# Fitting a nanobody to a helix and strand edge of a WYL domain-containing protein

The site on this WYL domain-containing protein, from an uncultured Selenomonas species, posed a mixed chemical problem. A helix placed acidic side chains beside nonpolar ones, while a neighbouring loop and strand presented basic groups and exposed backbone. A binder had to cover the nonpolar surface while accommodating charges of both signs. All structures and binding effects described here came from computation, not from experiment.

Target sequence: MDKFCTIYMYSGACVTVKFAADTSLMDALVDWFGKSFRIKEEGDGKMLVTLKCNEEAMKYWALQYGDCIEIMEPERLRAAVREVVERMAKKYADCPASPVQSF

Starting nanobody (VHH): EVQLQASGGGLVQAGGSLRLSCAASGSIFRIAMWAWYRQSPGKERELVAKSLSSGARYADSVKGRFTISNDAAKNTVDLQMNSLKPEDTAVYYCNAKYLTKDGDEYIFNDVWGQGTQVTVSS

This is the structural model for those sequences.
């Protein structure tokens, strides 16, 4: 019950989250999300998962799995993940610039 | 609905062995995880062992002494407890996370068995 709504010890309101995941992540789902969630298999080793979770905690949980997970709903959570990914991409885009002559 | 029945507890001398069993009944598509927990008086319930498709994991205090195994055809899980110590005295609970089918979707739920007392005497 509490495990479905609370991961990383975050408290607060839970929202319904829908995300796509590789089916290889089934054990992770069972370990992290203890009570009721829905799964629809999509083929090609993918599944669509629906569960309730704290929104902020879900953002960090999804990011730890890189491109193995794609948040679909709610749109604000998907957008929040997208913003993090975009900032990460900028940080890794090029070699660091050499300092110009300065102190 | 889905129920777990645990059995096999009892009184045993230190150094002895016991085998706990737990059977699931009811409408189950698939068991995704089995676990055994234990609780001593005045303490919080603690994980002893879990079995997932990726393998078994154990609490450090029981590694090498306890073995979890399951039979998917019978929907049962066992805990073989060897080299028992007085510190293993507790009520042992089985737990399952399982799938049921709802149309073209699957739902994970979980269920707990009633406890079974294990007492290890010096």
């Amino acid at each position: 019950m509490d495990k479905f709504c609370t991961i990383y010890m975050y408290s607060g309101a839970c929202v319904t989250v829908k995300f796509a995941a590789d089916t290889s992540l089934m054990d992770a789902l069972v370990d992290w999300f203890g009570k009721s969630f829905r799964i629809k298999e999509e083929g090609d080793g993918k599944m669509l998962v629906t569960l309730k979770c704290n929104e902020e905690a879900m953002k960090y949980w999804a990011l730890q799995y890189g491109d193995c997970i794609e948040i679909m709903e709610p749109e604000r959570l998907r957008a929040a993940v997208r913003e993090v990914v975009e900032r990460m991409a900028k940080k890794y885009a090029d070699c660091p610039a050499s300092p110009v002559q300065s102190f | 609905e889905v129920q777990l029945q645990a059995s096999g507890g009892g009184l045993v001398q230190a150094g002895g062995s016991l085998r706990l069993s737990c059977a699931a009944s009811g409408s189950i598509f698939r068991i995704a995880m089995w676990a055994w927990y234990r609780q001593s008086p005045g303490k919080e319930r603690e994980l002893v062992a879990k079995s997932l498709s990726s393998g078994a994991r154990y609490a450090d205090s029981v590694k090498g002494r306890f073995t979890i195994s399951n039979d998917a055809a019978k929907n049962t899980v066992d805990l073989q407890m060897n080299s028992l110590k007085p510190e293993d005295t507790a009520v042992y609970y089985c737990n399952a996370k399982y799938l049921t089918k709802d149309g073209d979707e699957y739902i994970f739920n979980d269920v707990w068995g009633q406890g079974t007392q294990v007492t290890v005497s010096s």

Residues were numbered sequentially along each chain, not by an antibody scheme. Initially, the binder's CDR1 and CDR2 loops met the target helix at D27, V30 and D31, while CDR3 ran along target residues S36 to K40. Each mutant was made from, and compared with, the best design so far.

## 1. Positions 97 and 102

Replacing K with E at position 97 and D with W at position 102 was expected to hurt binding. The binder could no longer be placed reliably. Its K97 had only grazed the target, but D102 had formed a salt bridge with target R38, which tryptophan cannot do.

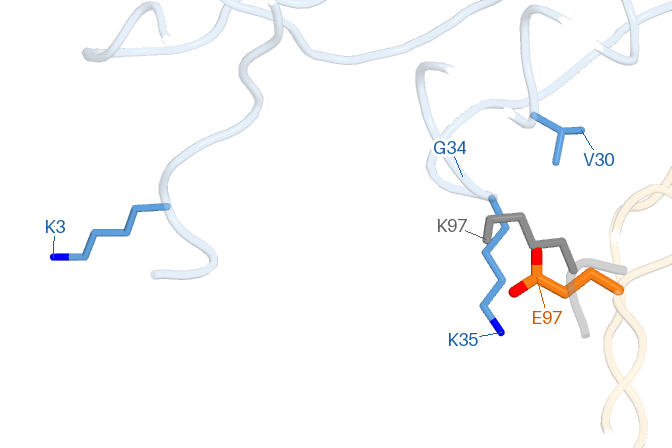
K to E at position 97 near target V30, G34 and K35, with the old side chain gray, the new one orange and target residues blue. Here and below, any dashes link polar atoms that lie close in one sampled model; some don't hold up in repeat predictions, and the text doesn't count them.

## 2. Positions 53 and 110

S to R at position 53, with D to E at position 110, was expected to make little difference. Arginine gave up serine's hydrogen bond to target D27 and formed no salt bridge, despite its complementary charge. Either acid at 110 only brushed target K35.

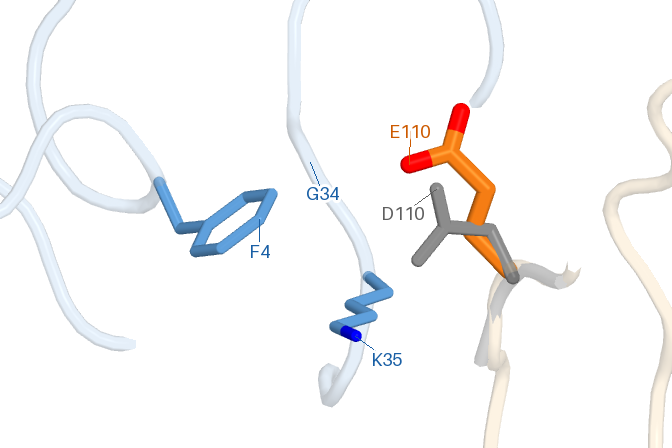
D to E at position 110 near target G34 and K35.

## 3. Positions 100, 107 and 109

Three CDR3 replacements, T to R at position 100, I to V at position 107 and N to Q at position 109, were together expected to hurt. No dependable pose emerged. Only the binder's I107 had made substantial contact, against target R38, so the contacts explained little.

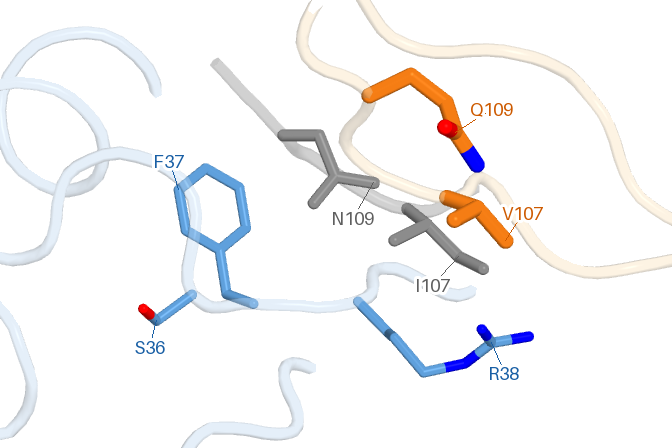
I to V at position 107 and N to Q at position 109, beside target S36, F37 and R38.

## 4. Positions 33, 108 and 109

This mutant combined M to I at position 33, F to L at position 108 and N to Q at position 109, and was expected to bind less well. Its placement was uncertain. The binder's M33 had rested on target V30, and F108 on target M26, V30, F37 and I39, so reshaping both may have disturbed a shared nonpolar patch.

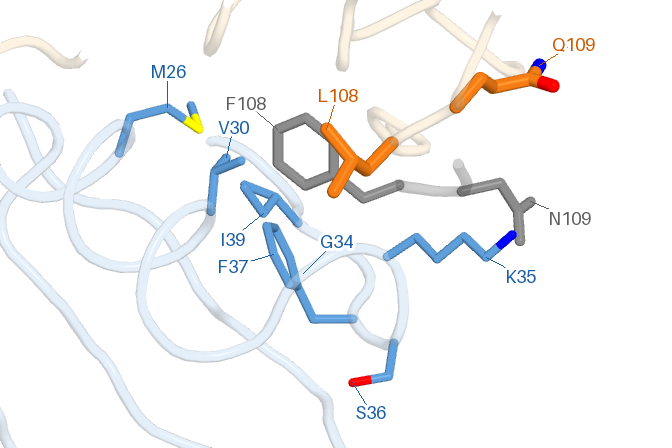
F to L at position 108 and N to Q at position 109, near target M26, V30, S36 and F37.

## 5. Positions 106 and 108

Y to L at position 106 and F to V at position 108 were expected to help, and were carried forward. Leucine preserved the backbone hydrogen bond with target I39. Valine packed less widely, on target K35 and F37, but kept the backbone pairing with S36 and F37. Its preference for extended conformations may have suited this strand edge.

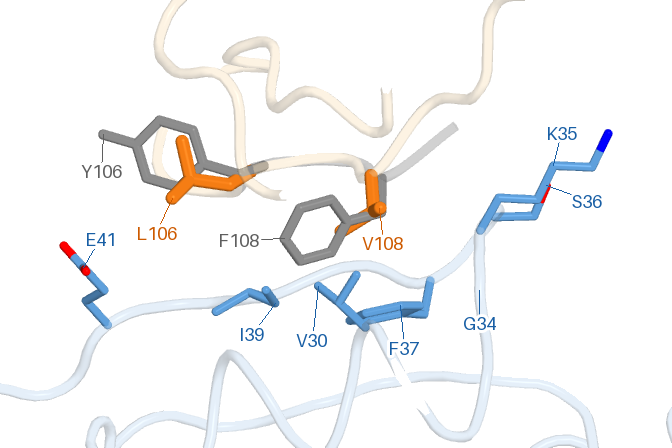
Y to L at position 106 and F to V at position 108, along target K35, F37 and I39.

## 6. Positions 52, 53 and 102

L to W at position 52, S to H at position 53 and D to Q at position 102 were expected to hurt greatly. The complex had no trustworthy arrangement. Larger rings may have crowded target D27, which the leucine and serine had contacted, while neutral glutamine could not sustain the salt bridge to target R38.

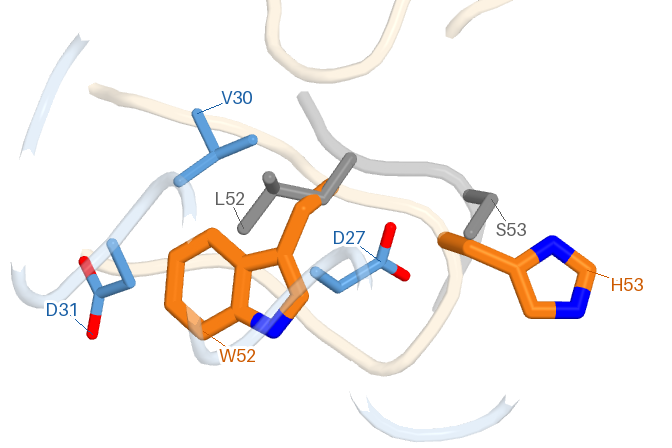
L to W at position 52 and S to H at position 53, facing target D27, V30 and D31.

## 7. Positions 97, 105 and 107

With K to V at position 97, E to Y at position 105 and I to L at position 107, binding was expected to suffer. No reliable pose was found. Removing the binder's E105, another salt-bridge partner of target R38, was a plausible cause, although packing on target V30, G34 and R38 could also have changed.

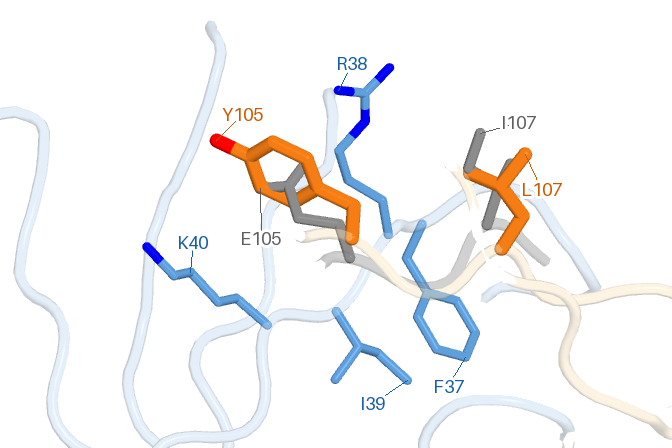
E to Y at position 105 and I to L at position 107, near target R38 and K40.

## 8. Positions 97, 104 and 106

K to L at position 97, D to G at position 104 and L to P at position 106 were expected to hurt severely. The binder's position became indeterminate. Glycine removed the acid paired with target K40, and proline, lacking an amide hydrogen, probably disrupted backbone pairing with target I39.

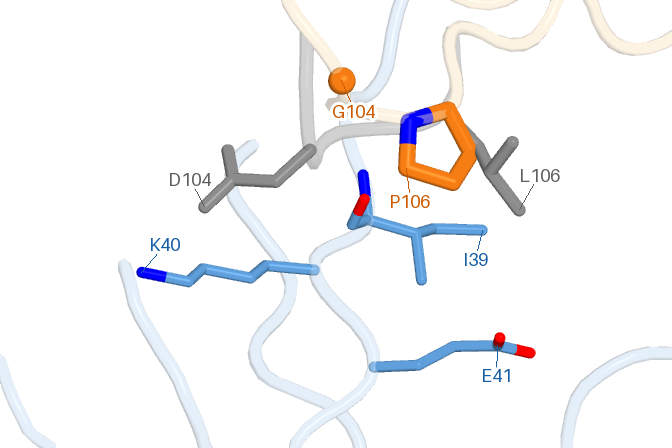
D to G at position 104 and L to P at position 106 near target I39, K40 and E41, with the mutant laid onto the earlier design's pose.

## 9. Positions 53 and 110

Pairing S to D at position 53 with D to E at position 110 was expected to help, and both were retained. Aspartate's backbone hydrogen-bonded to target D27, although like charges now lay close together. Glutamate still packed on target K35, and the binder's K97 gained a hydrogen bond to the backbone of target V30. These backbone contacts may have outweighed the repulsion.

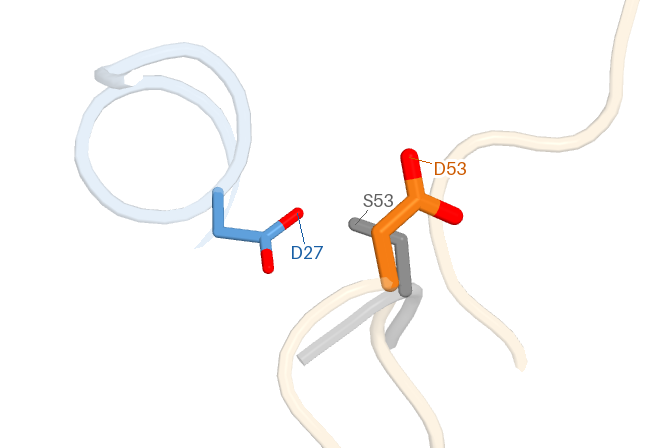
S to D at position 53 beside target D27.

## 10. Positions 53, 54 and 106

D to Y at position 53, S to P at position 54 and L to F at position 106 were expected to hurt. Tyrosine removed the like-charge pairing and phenylalanine added packing on target E41. However, proline lost serine's backbone and side-chain hydrogen bonds to target D27, and the binder's V108 lost its pairing with target S36, probably outweighing those gains.

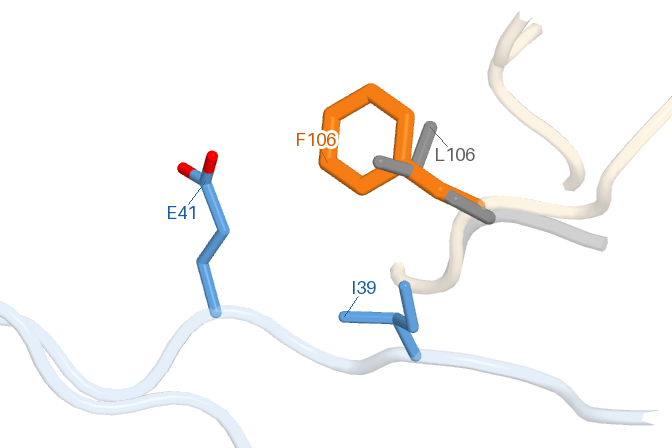
L to F at position 106 near target I39 and E41.

## 11. Positions 97 and 107

Weaker binding was expected from K to L at position 97 with I to V at position 107. Leucine packed on target D27 and V30 but could not reproduce lysine's hydrogen bonds to the backbone of target V30 and F33. Valine still touched target R38, yet the binder's V108 lost its backbone pairing, suggesting a loosened CDR3.

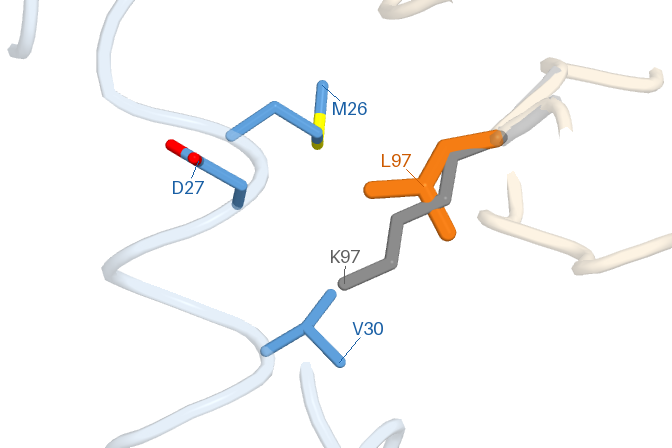
K to L at position 97 near target M26, D27 and V30, with the old binder laid onto the new pose.

## 12. Positions 50, 54 and 105

The combination of K to R at position 50, S to K at position 54 and E to I at position 105 was expected to hurt badly. No credible pose remained. The original residues had made polar contacts with target D31, D27 and R38, respectively; arginine kept the charge at 50, but isoleucine offered R38 none.

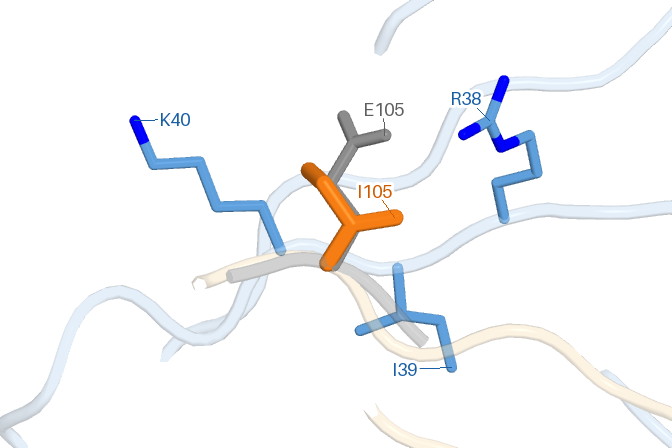
E to I at position 105 near target R38, I39 and K40.

## 13. Positions 106 and 108

L to W at position 106 and V to W at position 108 were expected to weaken binding sharply. The mutant could not be positioned with confidence. Both sites had paired with the target backbone, and two indole rings may have been too bulky for that close approach.

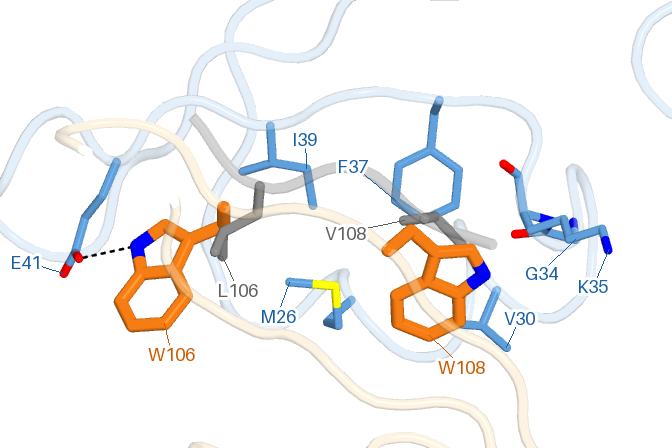
L to W at position 106 and V to W at position 108, near target V30, F37, I39 and E41.

## 14. Positions 33, 97 and 107

M to F at position 33, K to L at position 97 and I to D at position 107 were expected to hurt. Phenylalanine and leucine packed on target V30, and aspartate formed a salt bridge with target R38. The pose shifted, however: lysine's hydrogen bonds disappeared, and the binder's K50 switched from target D31 to D27. New salt bridges apparently did not compensate.

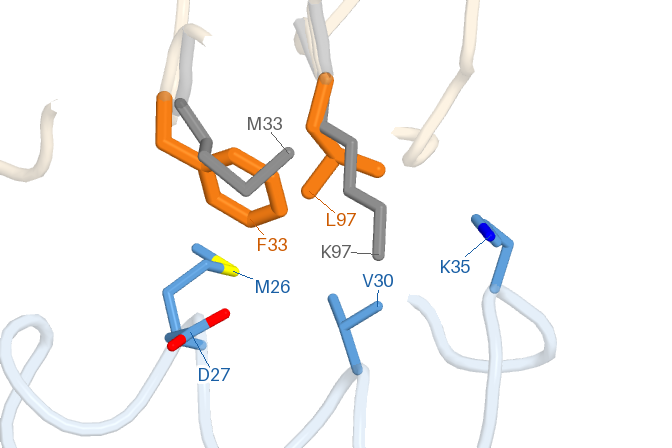
M to F at position 33 and K to L at position 97 near target D27 and V30, with the old binder laid onto the new pose.

## 15. Positions 107, 108 and 110

I to V at position 107, V to L at position 108 and E to D at position 110 were expected neither to help nor to hurt. Packing on target R38 and K35 persisted, and leucine reached target V30 while preserving backbone pairing. These conservative replacements seemed tolerated but were not kept.

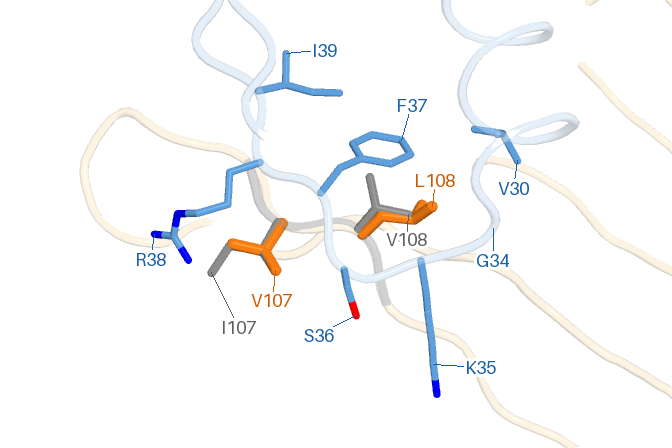
I to V at position 107 and V to L at position 108, near target V30, F37 and R38.

## 16. Positions 30, 53 and 107

R to Q at position 30, D to Y at position 53 and I to P at position 107 were expected to cause a large loss of affinity. The pose was unresolved. Arginine had merely grazed target M26, and tyrosine at 53 had allowed a pose before, so suspicion fell on proline distorting the segment beside target R38.

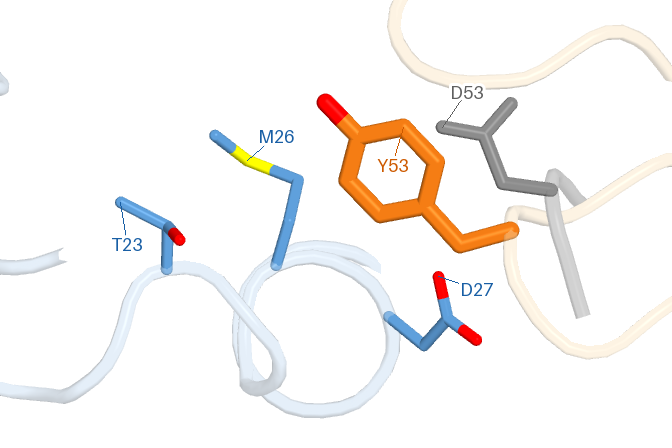
D to Y at position 53 near target T23, M26 and D27.

## 17. Positions 52 and 54

In CDR2, L to I at position 52 and S to D at position 54 were expected to hurt. Isoleucine still packed on target D27, but aspartate lost serine's hydrogen bonds to it, and the binder's D53 lost its own. Another acid facing D27 probably pushed the loop away.

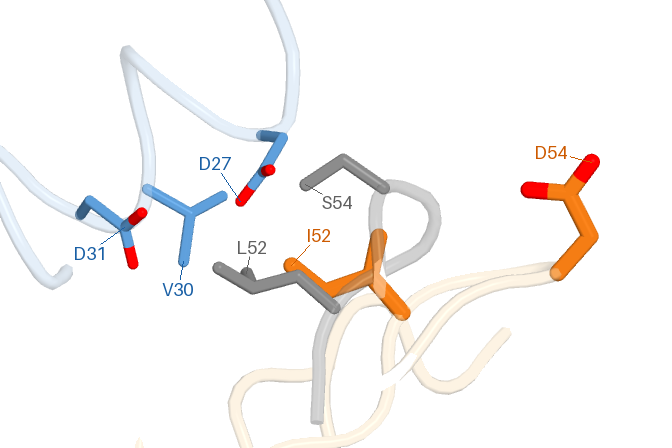
L to I at position 52 and S to D at position 54, facing target D27, V30 and D31.

## 18. Positions 29, 32 and 33

In CDR1, F to Y at position 29, A to I at position 32 and M to I at position 33 were expected to help, and all were adopted. Where alanine had scarcely reached target V30, isoleucine covered M26, D27 and V30. The binder's I33 added packing on target D31, and Y29 brushed target E41. Fuller coverage of the helix plausibly offset the lost hydrogen bond from binder K97 to target V30.

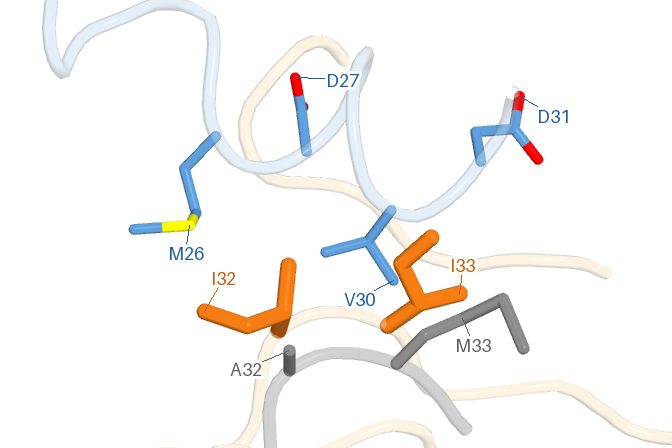
A to I at position 32 and M to I at position 33, against target M26, D27, V30 and D31.

## 19. Positions 97, 100 and 107

K to L at position 97, T to R at position 100 and I to V at position 107 were expected to help, and were kept. Leucine packed on target K35 instead of V30 and G34, valine stayed on R38, and arginine made no lasting contact. CDR1 gave up some helix packing but engaged target E41 through binder Y29 and R30. The replacements at 97 and 107 had fared poorly in mutant 11, so the altered CDR1 or the added arginine may have changed their effect.

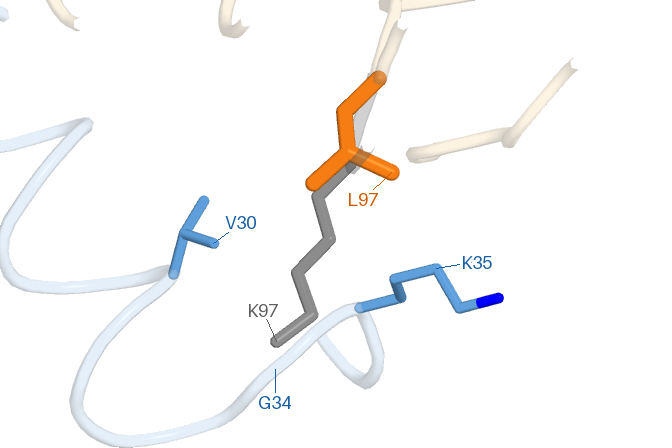
K to L at position 97 near target V30, G34 and K35.

## What the predictions favored

Mutant 19 was the best design overall. It was predicted to bind far better than the starting nanobody, although its interface was modelled with only moderate confidence.

Final sequence: EVQLQASGGGLVQAGGSLRLSCAASGSIYRIIIWAWYRQSPGKERELVAKSLDSGARYADSVKGRFTISNDAAKNTVDLQMNSLKPEDTAVYYCNALYLRKDGDELVVNEVWGQGTQVTVSS

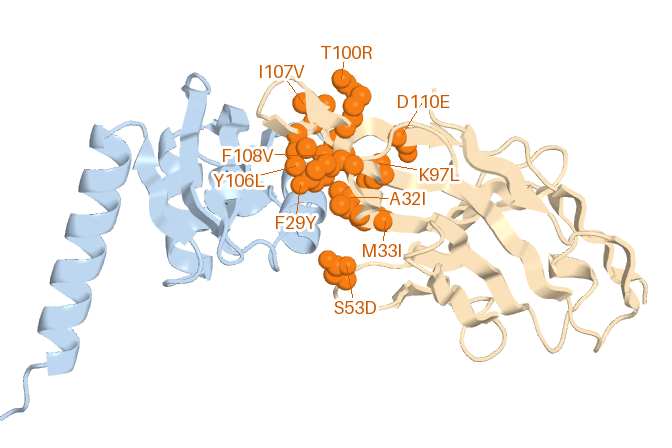
The final complex, with the target pale blue, the binder pale orange and side chains that differ from the start as orange spheres.

Because replacements always came in groups, individual preferences remained inferences. Against the target helix, the predictions favored aliphatic side chains at binder positions 32, 33 and 52, and serine at 54 to hydrogen-bond with target D27. Along the strand and loop, they favored moderately sized nonpolar residues at binder positions 97 and 106 to 108, with backbone pairing from 106 to target I39.

Charge pairing surrounded this core: binder acids at 102 and 105 met target R38, 104 met K40, and 110 met K35. Binder R57 paired with target D31, and binder Y29 and R30 held target E41. The predictions argued against removing the acids at 102, 104 or 105, replacing serine at 54, or putting proline or tryptophan into the CDR3 segment that followed the target strand.